Target, an SRPBCC family protein from Actinomycetota (possibly a single domain): MAGGAVDFAVPAEAAYDFLVDPTQRPRWQSSLRAVELRDGWEPGDPVEAGLRWVDVTWPGLRPRMTLTRAERPGLWAESGEWGAFSADLTLTFTPRAAGCRVLADFEVRAAGRWSPLGRVATVAGVRPVLADLRRAARILGAA

Starting design, a 93-residue minibinder: DDSDDVDFSELINKVLELFEKFKDLDEEEFKKKFVKETSKYIDELIEESDDEEEKEELENFKIGANLLIMQGKYNGLSKDEIKYLFEKAFAEN

Structure prediction before any mutation:
């Protein structure tokens, strides 16, 4: 497990609604070119646990994504799978007097002989994940 | 010889060669050129293989290599530091 926290200058509800929306992901996640929506979900529909989509990344990797928890506005979690690799991300939102704090916990895992690469990707991913959250904070406000 | 290990040393050296070739480009150009050349090289090896297990191993190498190189570029690591991470990862297996 690896992670860190980023302060947002908007209420937890606003941060949650932006970050959980798969159509907004390319705006704040630097690794993404696009997302591909699944199963008739339309922008504006409720974002609930079980929602699936595909992230389309700049390397051409296409993780199959699932929203695993959606406990608005305090927590959401997702998982992604591609080849022998998988990743989990949990965001926890804590209200503050001037906005909210978003805590990220994530892990990259890989099967078999690839297991050490998962551990390295988890550690090396801390700075990029936090930089992405800071980008989201800037988009939403002056933070 | 009943070794089941795939030796990725040549693949790792190629990926590092491509990293060095493009490392001074800005992030967007690096992404485009590095991914294109790495994918071309590995995808040709996948197409030439008759072994489904080998194809899966090459796909997984492609995933892992792209993760490490881009994280290394983002964090400003040198070729030697990235090589160390590759060697550490494969030595533990």
């Amino acid at each position: 497990m690896a992670g860190g926290a980023v302060d947002f200058a908007v209420p937890a509800e606003a941060a949650y609604d932006f970050l959980v929306d798969p159509t907004q992901r390319p705006r704040w996640q630097s690794s993404l070119r696009a997302v591909e929506l699944r199963d008739g979900w339309e922008p504006g529909d409720p974002v609930e646990a079980g929602l699936r989509w595909v992230d389309v990344t700049w390397p051409g990797l296409r993780p199959r994504m699932t929203l695993t928890r959606a406990e608005r506005p305090g927590l959401w979690a997702e998982s992604g799978e591609w080849g022998a690799f998988s990743a989990d991300l949990t965001l926890t939102f804590t209200p503050r007097a001037a906005g909210c704090r978003v805590l990220a916990d994530f892990e990259v895992r890989a099967a078999g002989r690839w297991s050490p690469l998962g551990r390295v990707a988890t550690v090396a991913g801390v700075r990029p994940v936090l930089a992405d959250l800071r980008r989201a904070a800037r988009i939403l406000g002056a933070a | 010889d009943d070794s089941d290990d795939v030796d990725f040393s040549e693949l790792i050296n190629k990926v590092l060669e491509l990293f060095e070739k493009f490392k001074d480009l800005d992030e967007e150009e690096f992404k485009k050129k590095f991914v294109k050349e790495t994918s071309k090289y590995i995808d040709e090896l996948i197409e030439e293989s008759d072994d489904e297990e080998e194809k899966e191993e090459l796909e997984n190498f492609k995933i892992g290599a792209n993760l490490l190189i881009m994280q290394g570029k983002y964090n400003g690591l040198s070729k030697d530091e990235i090589k160390y991470l590759f060697e550490k990862a494969f030595a533990e297996n």

The site combined exposed target loops, bearing S30, W58, P59, L61, A84 and R113, with strand residues W82 and F85 and a largely nonpolar helical stretch from W114 to P128. Binder helix 3 lay across it, flanked by helices 2 and 4. All structures and binding effects described here were predicted by computation, and none was measured.

## Round 1

Y74->I replaced a helix 3 tyrosine that lay against target R127 and P128. The predicted effect was neutral. Isoleucine retained only P128, suggesting that the ring added little in this pose, and the starting design remained the incumbent, or running best.

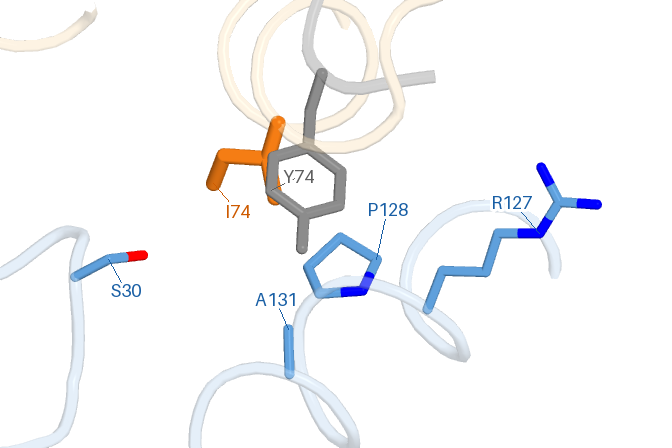
Y74->I near target R127 and P128, with the old side chain gray, the new one orange and target residues blue. Only one of the repeated predictions is pictured each time, with dashes for its possible hydrogen bonds; the description keeps to bonds found in a majority of the models.

## Round 2

V35->M + F61->N + E92->Q altered binder residues that respectively touched target W58 and P59, touched W114, and formed a salt bridge with R119. The variant came out behind in the prediction. It could not be placed reliably, and no substitution could be singled out as the cause.

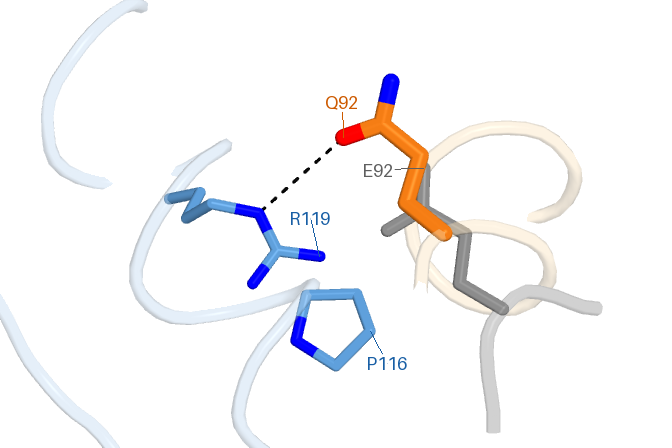
E92->Q beside target P116 and R119.

## Round 3

In D5->G + E57->R + F90->L, binder D5 had no steady partner, E57 paired with target R113, and both E57 and F90 touched target W114. The set was expected to hurt. Its binding geometry was uncertain, though repulsion between the new arginine and target R113 may have contributed.

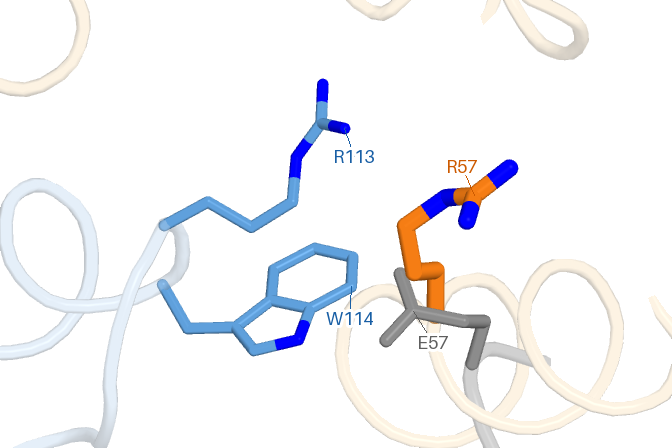
E57->R with target R113 and W114.

## Round 4

V35->T introduced a hydroxyl where helix 2 met target W58 and P59. The prediction was essentially unchanged, and valine stayed. Threonine kept the P59 contact, probably because its branched shape resembles that of valine.

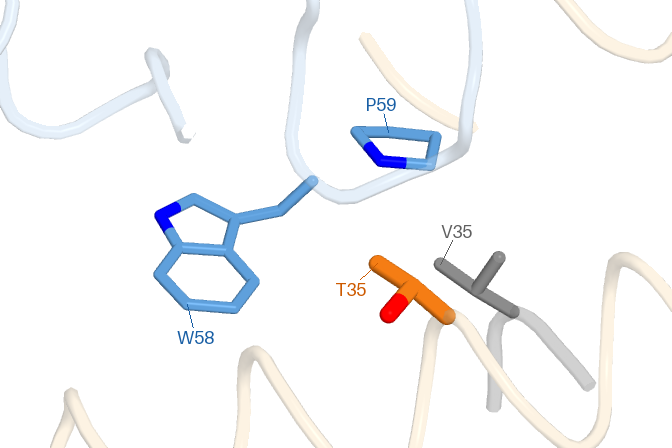
V35->T next to target W58 and P59.

## Round 5

K31->M + N60->Q + N93->H replaced binder residues hydrogen-bonded to the target backbone at S30, A84 and R113, respectively. The predicted effect was negative. No dependable arrangement emerged, so disruption of those bonds was only a possible explanation.

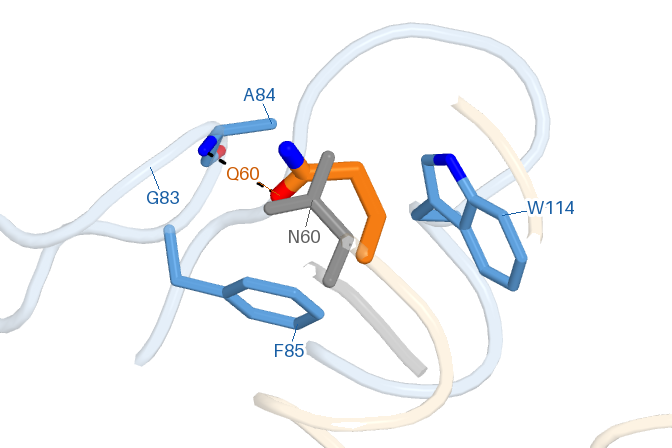
N60->Q among target A84, F85 and W114.

## Round 6

N66->P changed a helix 3 residue resting on target P59. It came out far behind in the prediction, with no trustworthy placement. Proline lacks the backbone NH needed for helical hydrogen bonding and probably distorted the main interface helix.

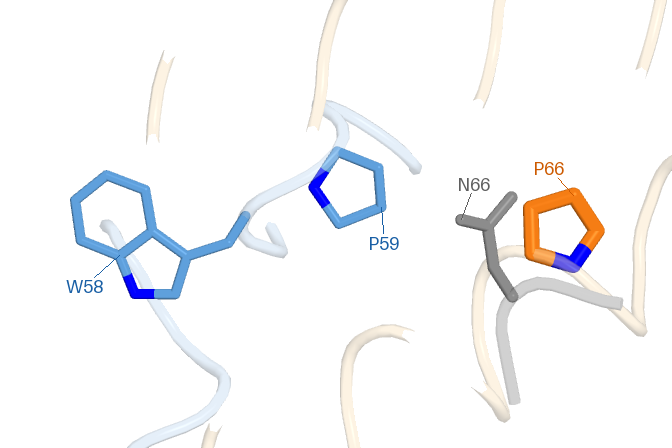
N66->P near target W58 and P59.

## Round 7

A89->V enlarged a helix 4 side chain facing target P116 and L117. The predicted effect was strongly positive, and the variant became the incumbent. Valine touched only L117, but contacts changed elsewhere: binder N66 gained a hydrogen bond to the target P59 backbone and contact with target L61, while binder M70 reached target S31. Binder K31 lost its bond to target S30, and binder L68 and L85 left target V120. The added nonpolar bulk may have reseated the interface as a whole.

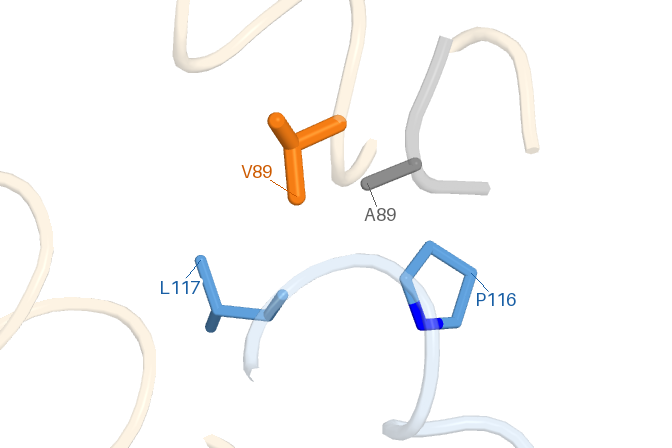
A89->V beside target P116 and L117.

## Round 8

V6->Y + F61->L + K73->H involved a loop valine whose backbone bonded to target R113, and helix 3 residues lying on target W114 and W58, respectively. The combination was expected to hurt considerably. Leucine still met W114, but tyrosine and histidine only grazed their partners. Binder F8 also left target R113 and W114, and binder N66 lost its hydrogen bond, suggesting a widespread loosening.

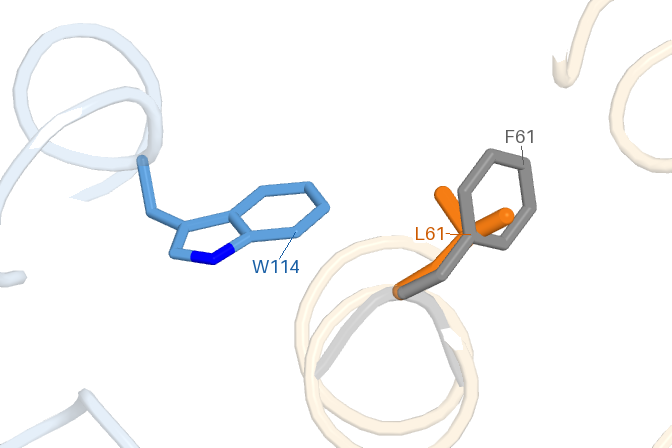
F61->L with target W114.

## Round 9

K31->R exchanged a helix 2 lysine that by then only brushed target W58. Arginine came out ahead in the prediction and was carried forward. It settled against W58, although binder V35 lost that contact. Its flat, charged guanidinium group plausibly suited the indole ring better than the lysine amine did.

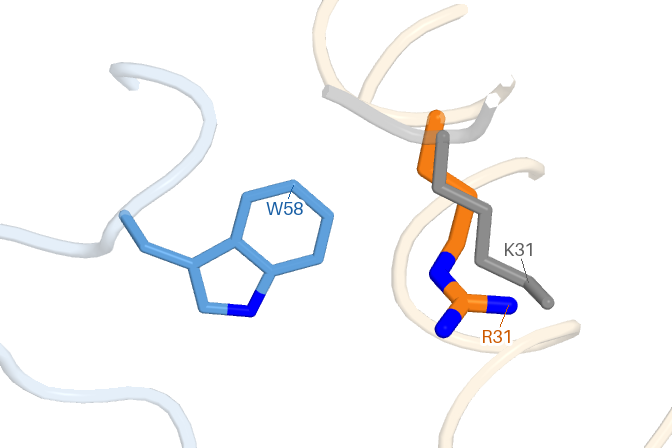
K31->R next to target W58.

## Round 10

F61->L, now alone, removed the binder ring that rested on target W114. The predicted effect was strongly negative. Leucine scarcely reached W114, and the hydrogen bonds from binder V6 to target R113 and from binder E57 to W114 disappeared. New contacts, including an E57 salt bridge to R113, did not compensate. The broad aromatic face probably helped hold this region together.

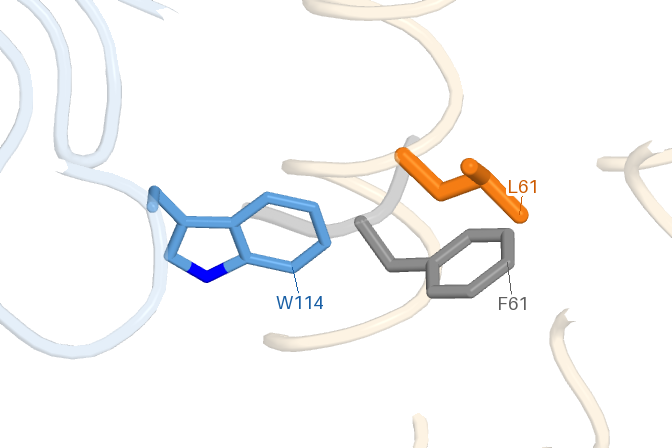
F61->L beside target W114.

## Round 11

V6->I + F8->M + L67->A changed the binder loop adjoining target R113 and W114, along with a helix 3 leucine seated among target L61, F85 and A121. The variant fell far behind in the prediction. The binder shifted, isoleucine and alanine had no steady partners, and methionine only skimmed W114. Lost hydrophobic bulk was a likely cause, though the substitutions were not tested separately.

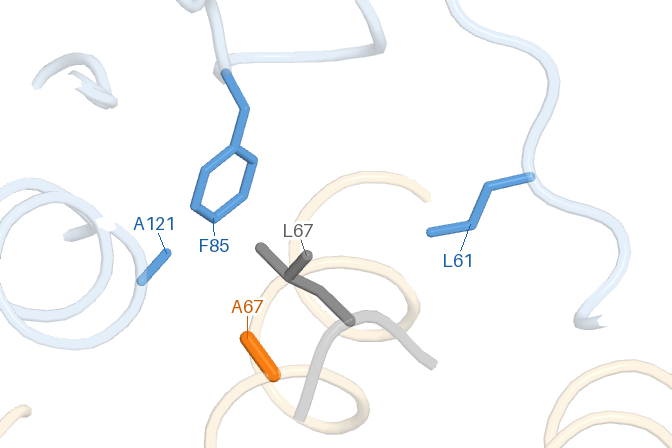
L67->A among target L61, F85 and A121.

## Round 12

Y74->F removed the hydroxyl from a binder tyrosine that now touched target S30, S31 and P128 and hydrogen-bonded to W58 and the S30 backbone. This was expected to hurt greatly. Phenylalanine preserved the packing but made neither bond, and binder M70 left target L61. The hydroxyl thus appeared important in this geometry; it had made no such bonds in round 1, when isoleucine was tolerated.

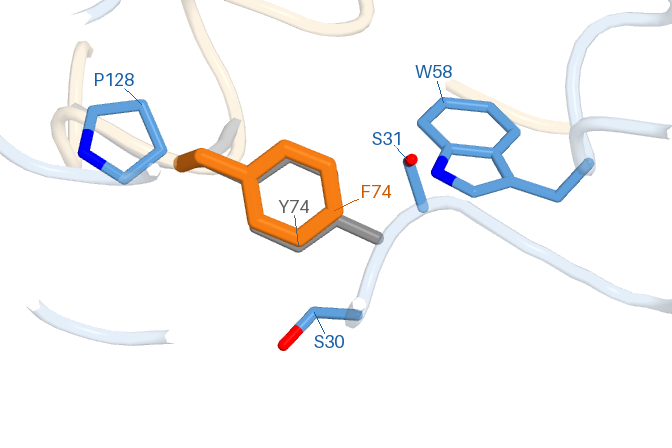
Y74->F with target S30, S31, W58 and P128.

## Round 13

D4->S removed a charge from the binder's N-terminal loop, in marginal contact with target R113. The prediction stayed level, and the incumbent was kept. Serine was equally peripheral, which probably explained the indifference.

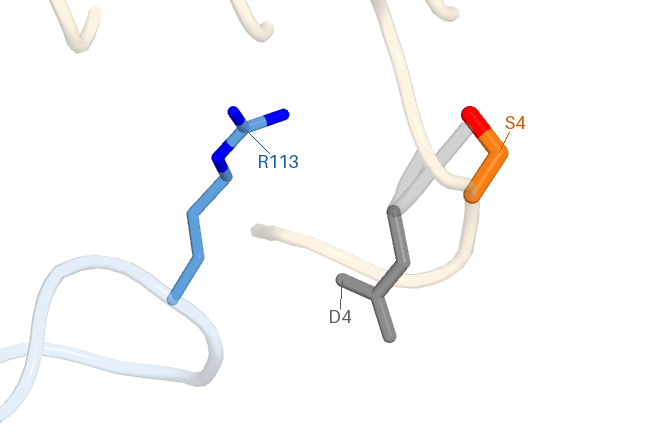
D4->S near target R113.

## Round 14

N60->Q + Q71->F + Y74->L spanned helix 3, where N60 engaged target A84 and W114, Q71 touched target A124, and Y74 bonded to target S30 and W58. A large negative effect was predicted. The complex could not be modelled with confidence; loss of the tyrosine hydroxyl was a plausible contributor, given round 12.

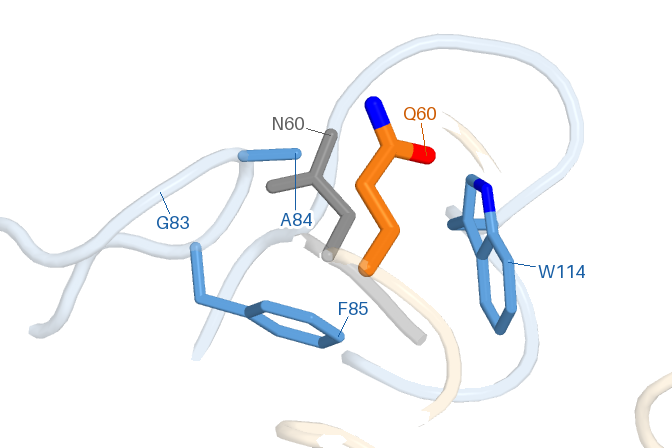
N60->Q beside target G83, A84, F85 and W114.

## Round 15

I63->L + I69->V + Q71->L also lay in helix 3, where I63 sat against target L61, W82 and F85, I69 grazed target W58, and Q71 met target A124. The variant came out ahead in the prediction and became the incumbent. Binder L63 and V69 kept the same partners, while L71 covered both target A121 and A124. Binder L67 gained target L117, and binder N66 lost target L61. Leucine may have suited the alanine-lined surface better than glutamine, but the gain belonged to the set.

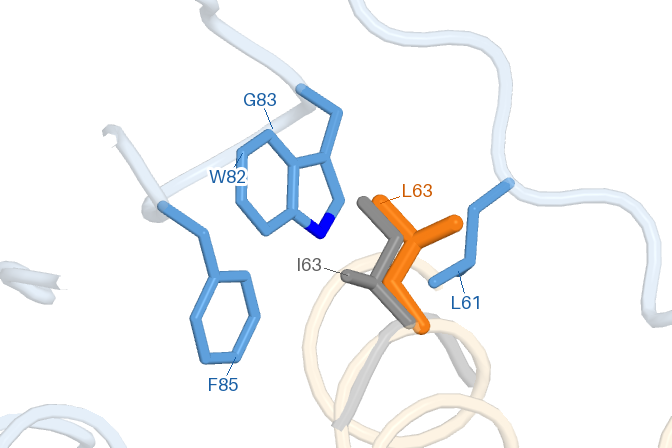
I63->L among target L61, W82 and F85.

## Round 16

In E57->D + K88->E + F90->I, binder E57 had a salt bridge to target R113 and a hydrogen bond to W114, binder K88 had no steady partner, and binder F90 covered target W114 and L117. The prediction put this variant far behind. Aspartate kept only the salt bridge, isoleucine kept only W114, and the new glutamate remained unengaged. The shorter side chains may have loosened the fit around W114, although contacts were also gained and lost elsewhere.

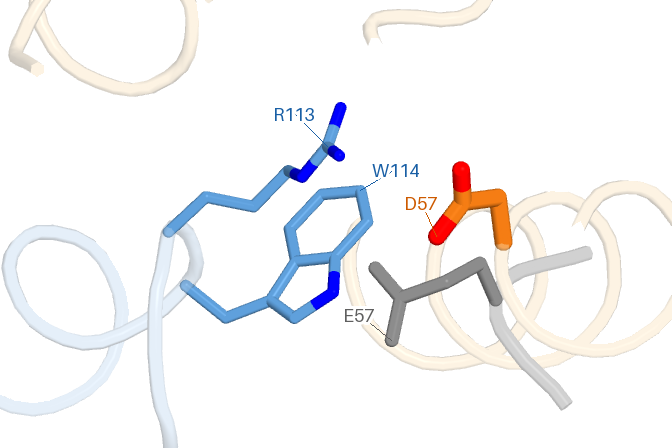
E57->D with target R113 and W114.

## Final design and target preferences

The best design carried K31->R + I63->L + I69->V + Q71->L + A89->V and came out far ahead of the start in the prediction, with a confidently modelled interface.

Final sequence: DDSDDVDFSELINKVLELFEKFKDLDEEEFRKKFVKETSKYIDELIEESDDEEEKEELENFKLGANLLVMLGKYNGLSKDEIKYLFEKVFAEN

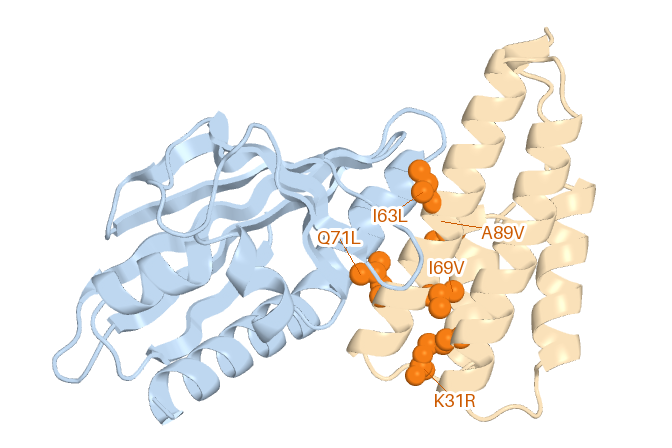
The final complex, with the target pale blue, the binder pale orange and side chains differing from the start as orange spheres.

The predictions favored a nonpolar face on helix 3, with binder L63 and L67 over target L61 and F85, and binder L71 over target A121 and A124, although the evidence for these came from combined substitutions. Single substitutions supported valine at binder position 89 against target L117, an aromatic ring at 61 against target W114, arginine at 31 against target W58, and tyrosine at 74 once its hydroxyl could reach target S30 and W58. The best model also kept binder F90 on target W114 and L117, and polar links from binder E57, N60 and N66.

The predictions disfavored proline within helix 3, leucine at binder position 61 and removal of the bonded tyrosine hydroxyl. Less specifically, they disfavored sets that shrank binder L67 or F90 or altered E57 or N60. Modest changes at binder positions 4 and 35 made little predicted difference.